Substitutions in a minibinder against (S)-ureidoglycine aminohydrolase cupin domain-containing protein

The target was the (S)-ureidoglycine aminohydrolase cupin domain-containing protein from Bacillales, or possibly one domain of it.

Target sequence: MIIMFFAKKLTAEEAQQLGVDTWEPWVGEPNKGTWHVEEQEVFYVTDGEVFITVNGEKYHITKDWIVSLAKDLVCEWDCPEFLKKNYKMNHEINLK

Starting minibinder sequence: QPPGLNAAGLEGVSPEDRVILGAAFALMEYLADNPEVDAELRERLESIARTRIRFLLRRARQQ

Backbone model:
């Protein structure tokens, strides 16, 4: 089974263990539309928010949340104001 | 992540306010790209930028 998408809020300990503070920083501007994920991405949110809809299920992603999106996932992306995130491409993580 | 800003994200924002909004985002991007910036200065500048961003967007969307 391929997990195409997951999102959850991390504890400080989980974020530290994953080393999210070493990932690439990125600032997202207001943007709404369909996103076809070209390469697997994992990102951790440090500020702001984004809404991601996958198969009709809407996820509200905010500070301390981690998101993993598999290659070729098609989702709806809605960043209403701004998003600050740290991300890494093609990086698999394991959460308990 | 999807590419940058689009027209739907800026609906209702005046041309003058779009310039100010662009400057605020440019500042946030600079701070993200420059980890050596003093921590207190970084927090102050980020607070200014995100406050301006939120204000301009929320005002435009309530028109």
């Amino acid at each position: 089974m391929i997990i195409m998408f997951f999102a959850k809020k991390l504890t400080a300990e989980e974020a530290q263990q994953l080393g999210v503070d070493t990932w690439e920083p990125w600032v997202g501007e207001p943007n709404k539309g369909t996103w076809h994920v070209e390469e697997q991405e994992v990102f951790y949110v440090t500020d702001g928010e984004v809404f991601i809809t996958v198969n009709g299920e809407k996820y509200h992603i905010t500070k301390d949340w981690i998101v993993s999106l598999a290659k070729d996932l098609v989702c709806e992306w809605d960043c209403p104001e701004f998003l600050k995130k740290n991300y890494k491409m093609n990086h698999e993580i394991n959460l308990k | 992540q999807p590419p940058g800003l689009n027209a739907a994200g800026l609906e209702g924002v005046s041309p003058e306010d779009r310039v100010i909004l662009g400057a605020a985002f440019a500042l946030m991007e600079y701070l993200a790209d420059n980890p050596e910036v003093d921590a207190e200065l970084r927090e102050r500048l980020e607070s200014i930028a995100r406050t301006r961003i939120r204000f301009l967007l929320r005002r435009a969307r309530q028109q």

The structures and binding effects described here, however reasonable they seem, were computed and not measured.

The first mutant of the starting design, which served as the initial baseline, combined F to H at position 25 in helix 1 with L to H at position 57 in helix 2. Its predicted affinity was much lower. In the baseline, binder F25 lay against target V27, E29, P30 and F82, and binder L57 against target P30 and E81. The mutant could not be placed reliably on the target, so its contacts were unknown. Polar histidines may have been poor covers for the nonpolar surface around target P30, but this mutant could not apportion the loss between them.

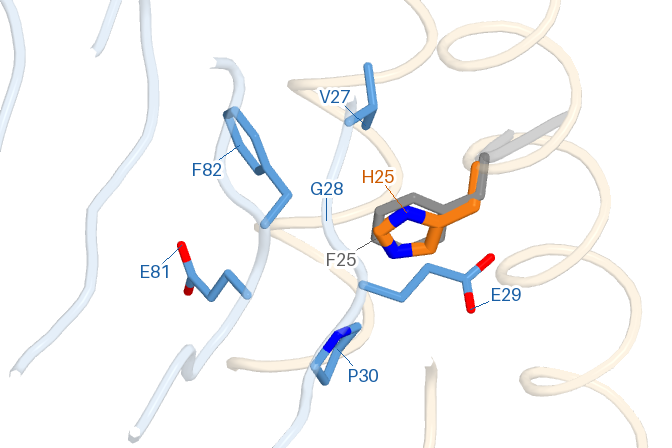
F to H at position 25, with the old side chain in gray, the new one in orange and target residues, including V27, E29, P30 and F82, in blue. Only one of the repeated predictions is pictured each time, with dashes for its possible hydrogen bonds; the discussion ignores those that don't recur across predictions.

Substituting L to Y at position 57 also lowered predicted affinity sharply. The tyrosine still met target P30 but lost the leucine's contact with target E81, while binder L5 gained a backbone hydrogen bond to target N31. The larger, flatter side chain probably fitted poorly in a space that suited leucine.

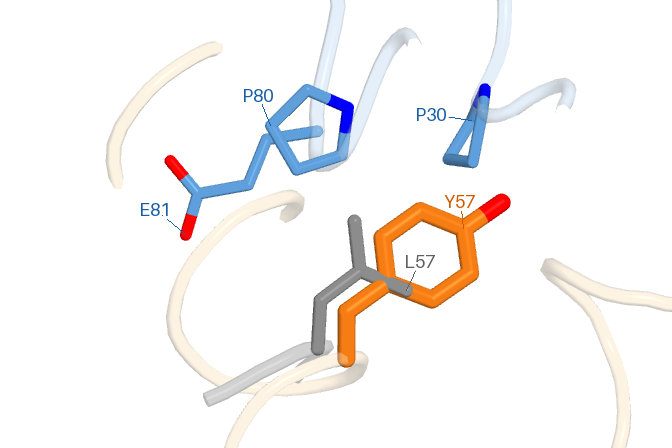
L to Y at position 57, with target P30, P80 and E81.

With Q to R at position 1, in the binder's N-terminal loop, predicted affinity was about the same. Arginine preserved the contact with target W26 and the backbone hydrogen bond to target E41. It gave up the glutamine's packing and hydrogen bond with target K85 and bonded to target Y87 instead. The exchange appeared to be an even one, and the baseline kept Q1.

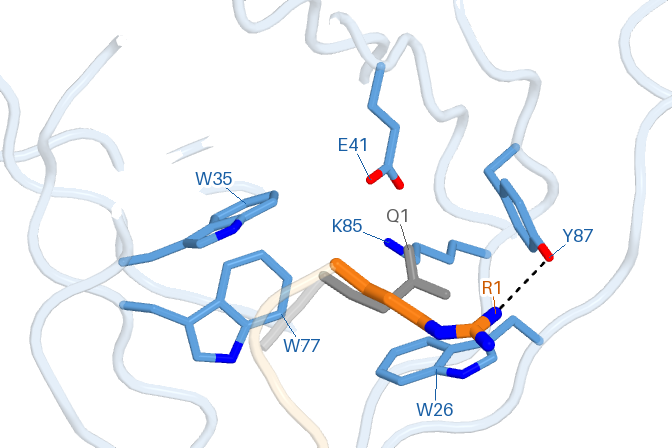
Q to R at position 1, with target residues including W26, E41, K85 and Y87.

The mutant carrying L to N at position 57 had far lower predicted affinity. No dependable model of the complex emerged to show what replaced the leucine's contacts with target P30 and E81. Asparagine is branched like leucine but polar, so this result and the tyrosine result together suggested that the site needed both a moderate size and a hydrocarbon surface.

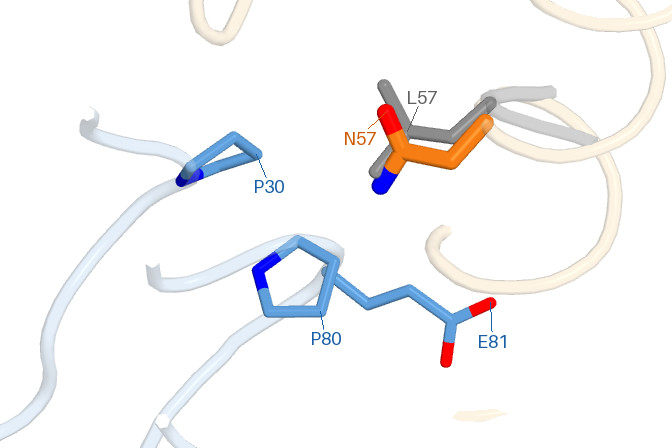
L to N at position 57, with target P30, P80 and E81.

Changing D to H at position 33, in helix 1, gave higher predicted affinity. The aspartate had made no lasting contact with the target, whereas the histidine rested on target P25 and hydrogen-bonded to its backbone. An imidazole suits such a site because it offers a flat face to the proline ring and a polar edge to the main chain. Binder A32 lost its contact with target P25, and binder E29 no longer lay against target V27 or near the like charge of target E29, so reduced repulsion may also have helped. This mutant became the baseline.

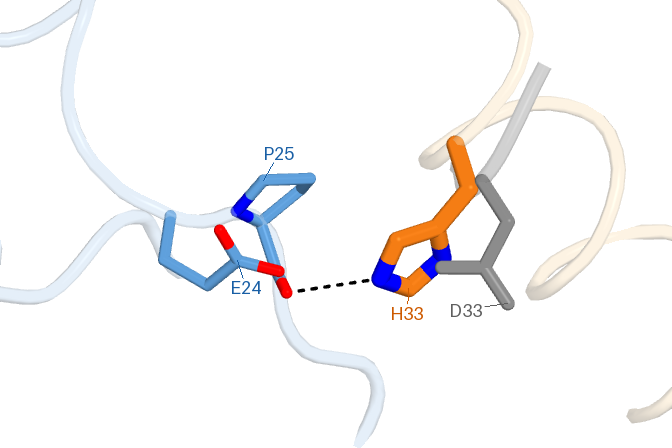
D to H at position 33, with target E24 and P25.

On that background, F to H at position 25 was tested alone, and predicted affinity was much lower. The histidine stayed against target E29 and P30 and formed a hydrogen bond to the backbone of target E81, but it lost target V27 and F82. New contacts of binder E29 with target V27 and binder I53 with target E81 did not make up the difference. The phenylalanine's value probably lay in covering the hydrophobic valine and phenylalanine of the target.

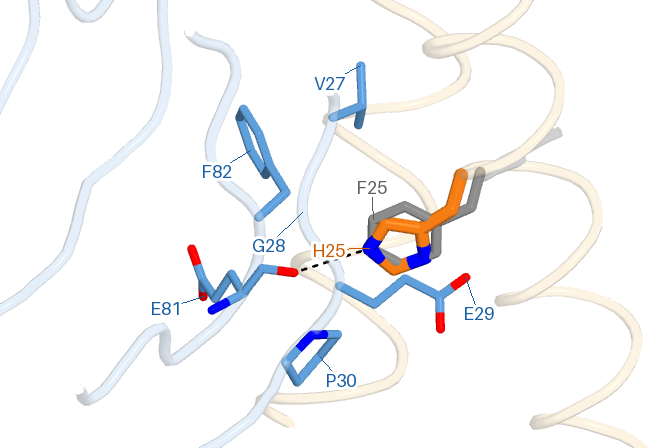
F to H at position 25, with target residues including V27, P30, E81 and F82.

The substitution L to Y at position 10, in the N-terminal loop, raised predicted affinity. Leucine had touched only target P30. Tyrosine kept that contact and also reached target E29, lying along it and forming a hydrogen bond. A ring tipped with a hydroxyl plausibly suited this pairing of a proline and a carboxylate. The start of the chain also rearranged, with binder Q1 leaving target E41 and K85 for N31 and W77, and binder P2 gaining a backbone hydrogen bond to target N31. Y10 was carried forward with H33.

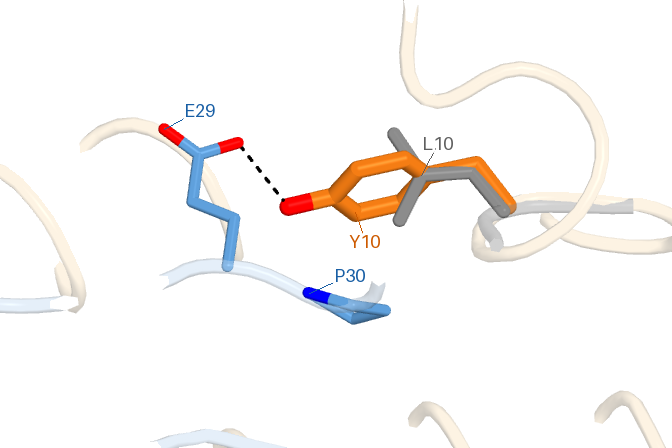
L to Y at position 10, with target E29 and P30.

Q to P at position 1 left predicted affinity essentially unchanged. The proline kept target W26 and met K85 and Y87 in place of the glutamine's contact with W77 and hydrogen bond to N31. Binder P2 lost its hold on target N31, G33 and T34. The terminus seemed to have several comparable ways of lying on the target, and the baseline was retained.

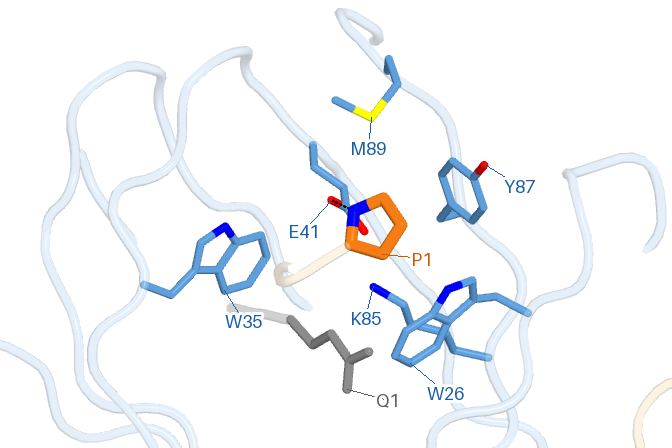
Q to P at position 1, with the old binder laid onto the new pose and target residues including W26, K85 and Y87.

For L to V at position 41, in helix 2, predicted affinity was similar to that of the baseline. Neither residue made a persistent contact with the target, which was consistent with a conservative change away from the interface. The valine was not adopted.

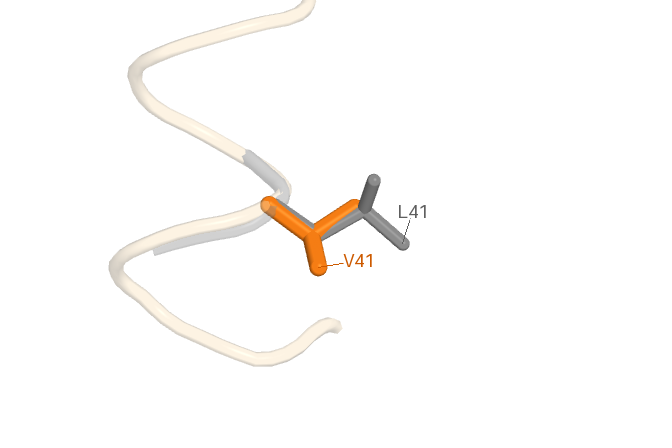
L to V at position 41, with no target residue near enough to be drawn.

Introducing R to Y at position 50, also in helix 2, resulted in lower predicted affinity. Arginine had formed a salt bridge with target D47 while leaning on target F82. Tyrosine contacted both residues, with a neutral hydrogen bond to D47 replacing the charge pair. Either the missing charge or the rigid ring could have been responsible, and the arginine stayed.

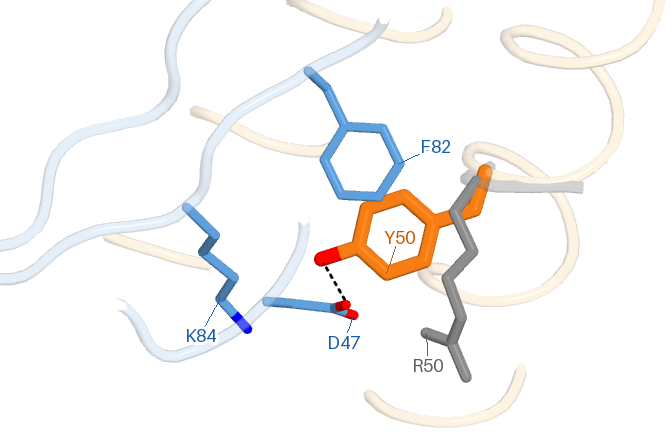
R to Y at position 50, with target D47, F82 and K84.

The loop substitution P to D at position 2 made little difference to predicted affinity. Proline had lain against target G33, T34, W35 and W77, with a backbone hydrogen bond to N31, whereas aspartate only grazed target W26. Binder Q1 left target W26, N31 and W77 for M89. Binder P3, however, took over the contacts with target W35 and W77, which may explain why the change was tolerated. The baseline kept P2.

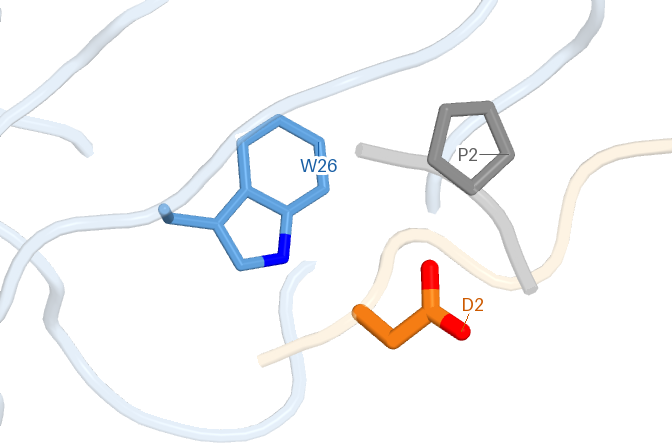
P to D at position 2, with the old binder laid onto the new pose beside target W26.

When R to M was introduced at position 50, predicted affinity held roughly steady. Methionine lay against target D47 and F82 without forming a salt bridge. The charge therefore appeared dispensable, and the earlier loss with tyrosine more likely reflected a bulky ring where a long, flexible chain fitted better. R50 remained in the baseline.

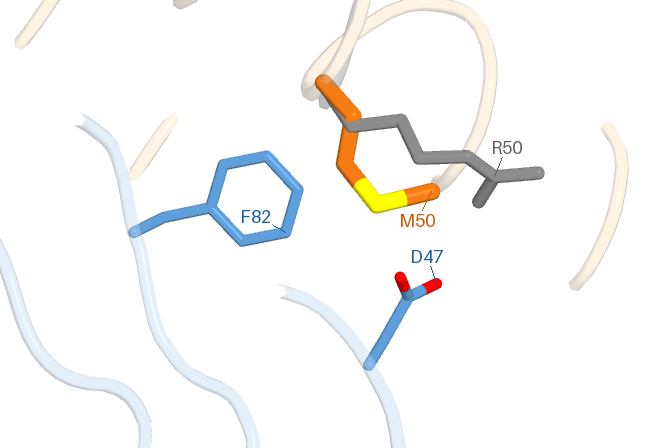
R to M at position 50, with target D47 and F82.

A mutant with N to H at position 6, in the loop, showed no appreciable change in predicted affinity. The asparagine had rested against target N31, and the histidine made only glancing contact with target K32. Binder Q1 and P2 lost their hydrogen bonds to target N31, and Q1 left target W77 but recovered its backbone bond to target E41. These shifts may have offset one another, and the substitution was not kept.

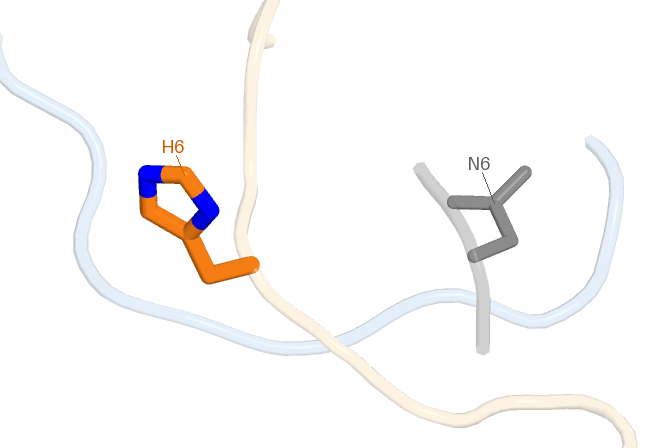
N to H at position 6, with the old binder laid onto the new pose and no target residue near enough to be drawn.

G to I at position 4, in the loop, was combined with E to D at position 29, in helix 1, and predicted affinity was higher. The glycine had no stable target contact and the isoleucine merely brushed target N31, while binder residue 29 was only marginally in touch with target V27 before and after. Binder Q1 returned from target N31 and W77 to E41 and K85, and binder P2 lost its backbone bond to target N31. These contacts did not clearly explain the gain, and neither substitution could be credited alone. Both entered the baseline.

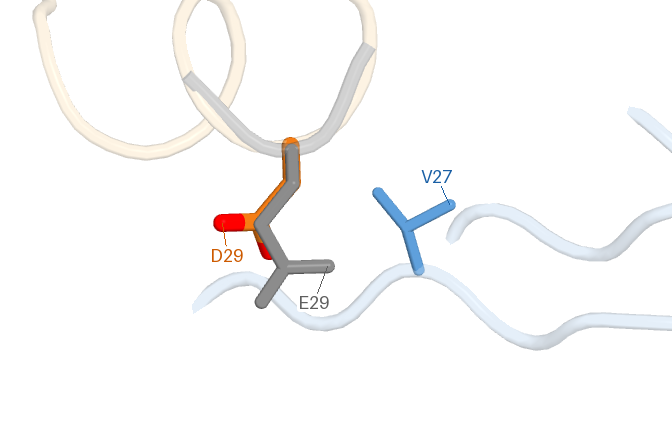
E to D at position 29, with target V27.

With P to M at position 2, predicted affinity fell. Methionine contacted target W35 and W77 as proline had, but neighbouring binder Q1 lost its packing and hydrogen bond with target K85. Proline may have helped to position the terminus in this baseline. Because aspartate had been tolerated here on an earlier one, proline was not a general requirement, and the cause remained uncertain. P2 was retained.

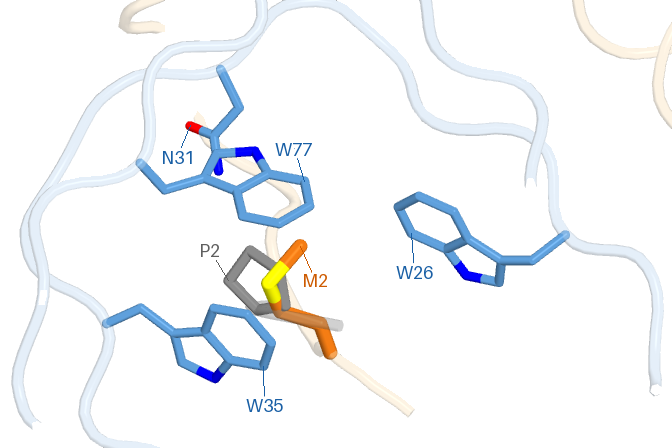
P to M at position 2, with target W26, N31, W35 and W77.

G to Q at position 9, in the loop, gave about the same predicted affinity as the baseline. Glutamine settled against target P30, which the glycine had scarcely reached, and binder L5 gained a contact with target W77. The added contacts brought no evident benefit, and the glycine was kept.

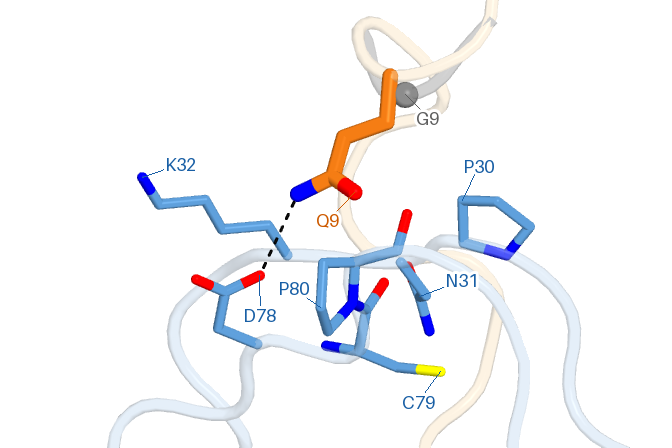
G to Q at position 9, with target residues including P30, N31 and P80.

The best design overall thus carried G to I at position 4, L to Y at position 10, E to D at position 29 and D to H at position 33. Its predicted affinity was much higher than that of the starting design, and its interface was modelled with confidence.

Final minibinder sequence: QPPILNAAGYEGVSPEDRVILGAAFALMDYLAHNPEVDAELRERLESIARTRIRFLLRRARQQ

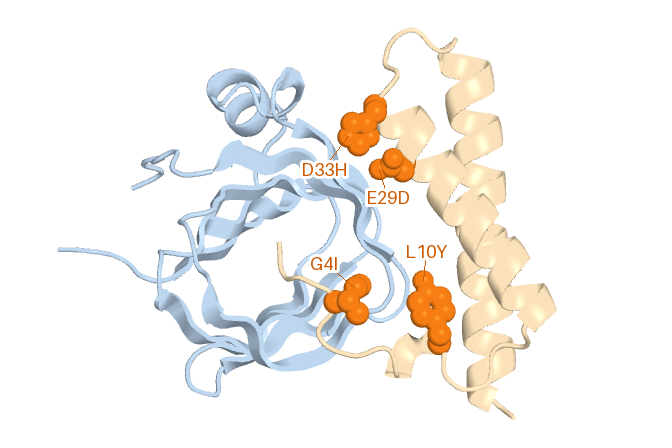
The whole final complex, with the target in pale blue, the binder in pale orange and the side chains that differ from the start as orange spheres.

Taken together, the predictions favored a binder that covered target V27, P30 and F82 with well-fitted hydrophobic side chains, above all phenylalanine at binder position 25 and leucine at position 57. Binder M28 shared this surface. Around it, binder E46 paired with target K84, binder R54 and R58 paired with target E81, and binder R61 bonded to the backbone of target P80, although none of these positions was varied. At binder position 50, beside target D47 and F82, a flexible arginine or methionine served about equally well.

Beyond this core, the predictions favored rings that could both pack and hydrogen-bond, namely tyrosine at binder position 10 against target E29 and P30, and histidine at binder position 33 against target P25. Binder I4 and D29 were supported only as a pair. The start of the binder chain, near target W26, W35 and W77, accepted several substitutions without gain. The choices to avoid were methionine at binder position 2, tyrosine at position 50 and, most strongly, histidine at position 25 and tyrosine or asparagine at position 57.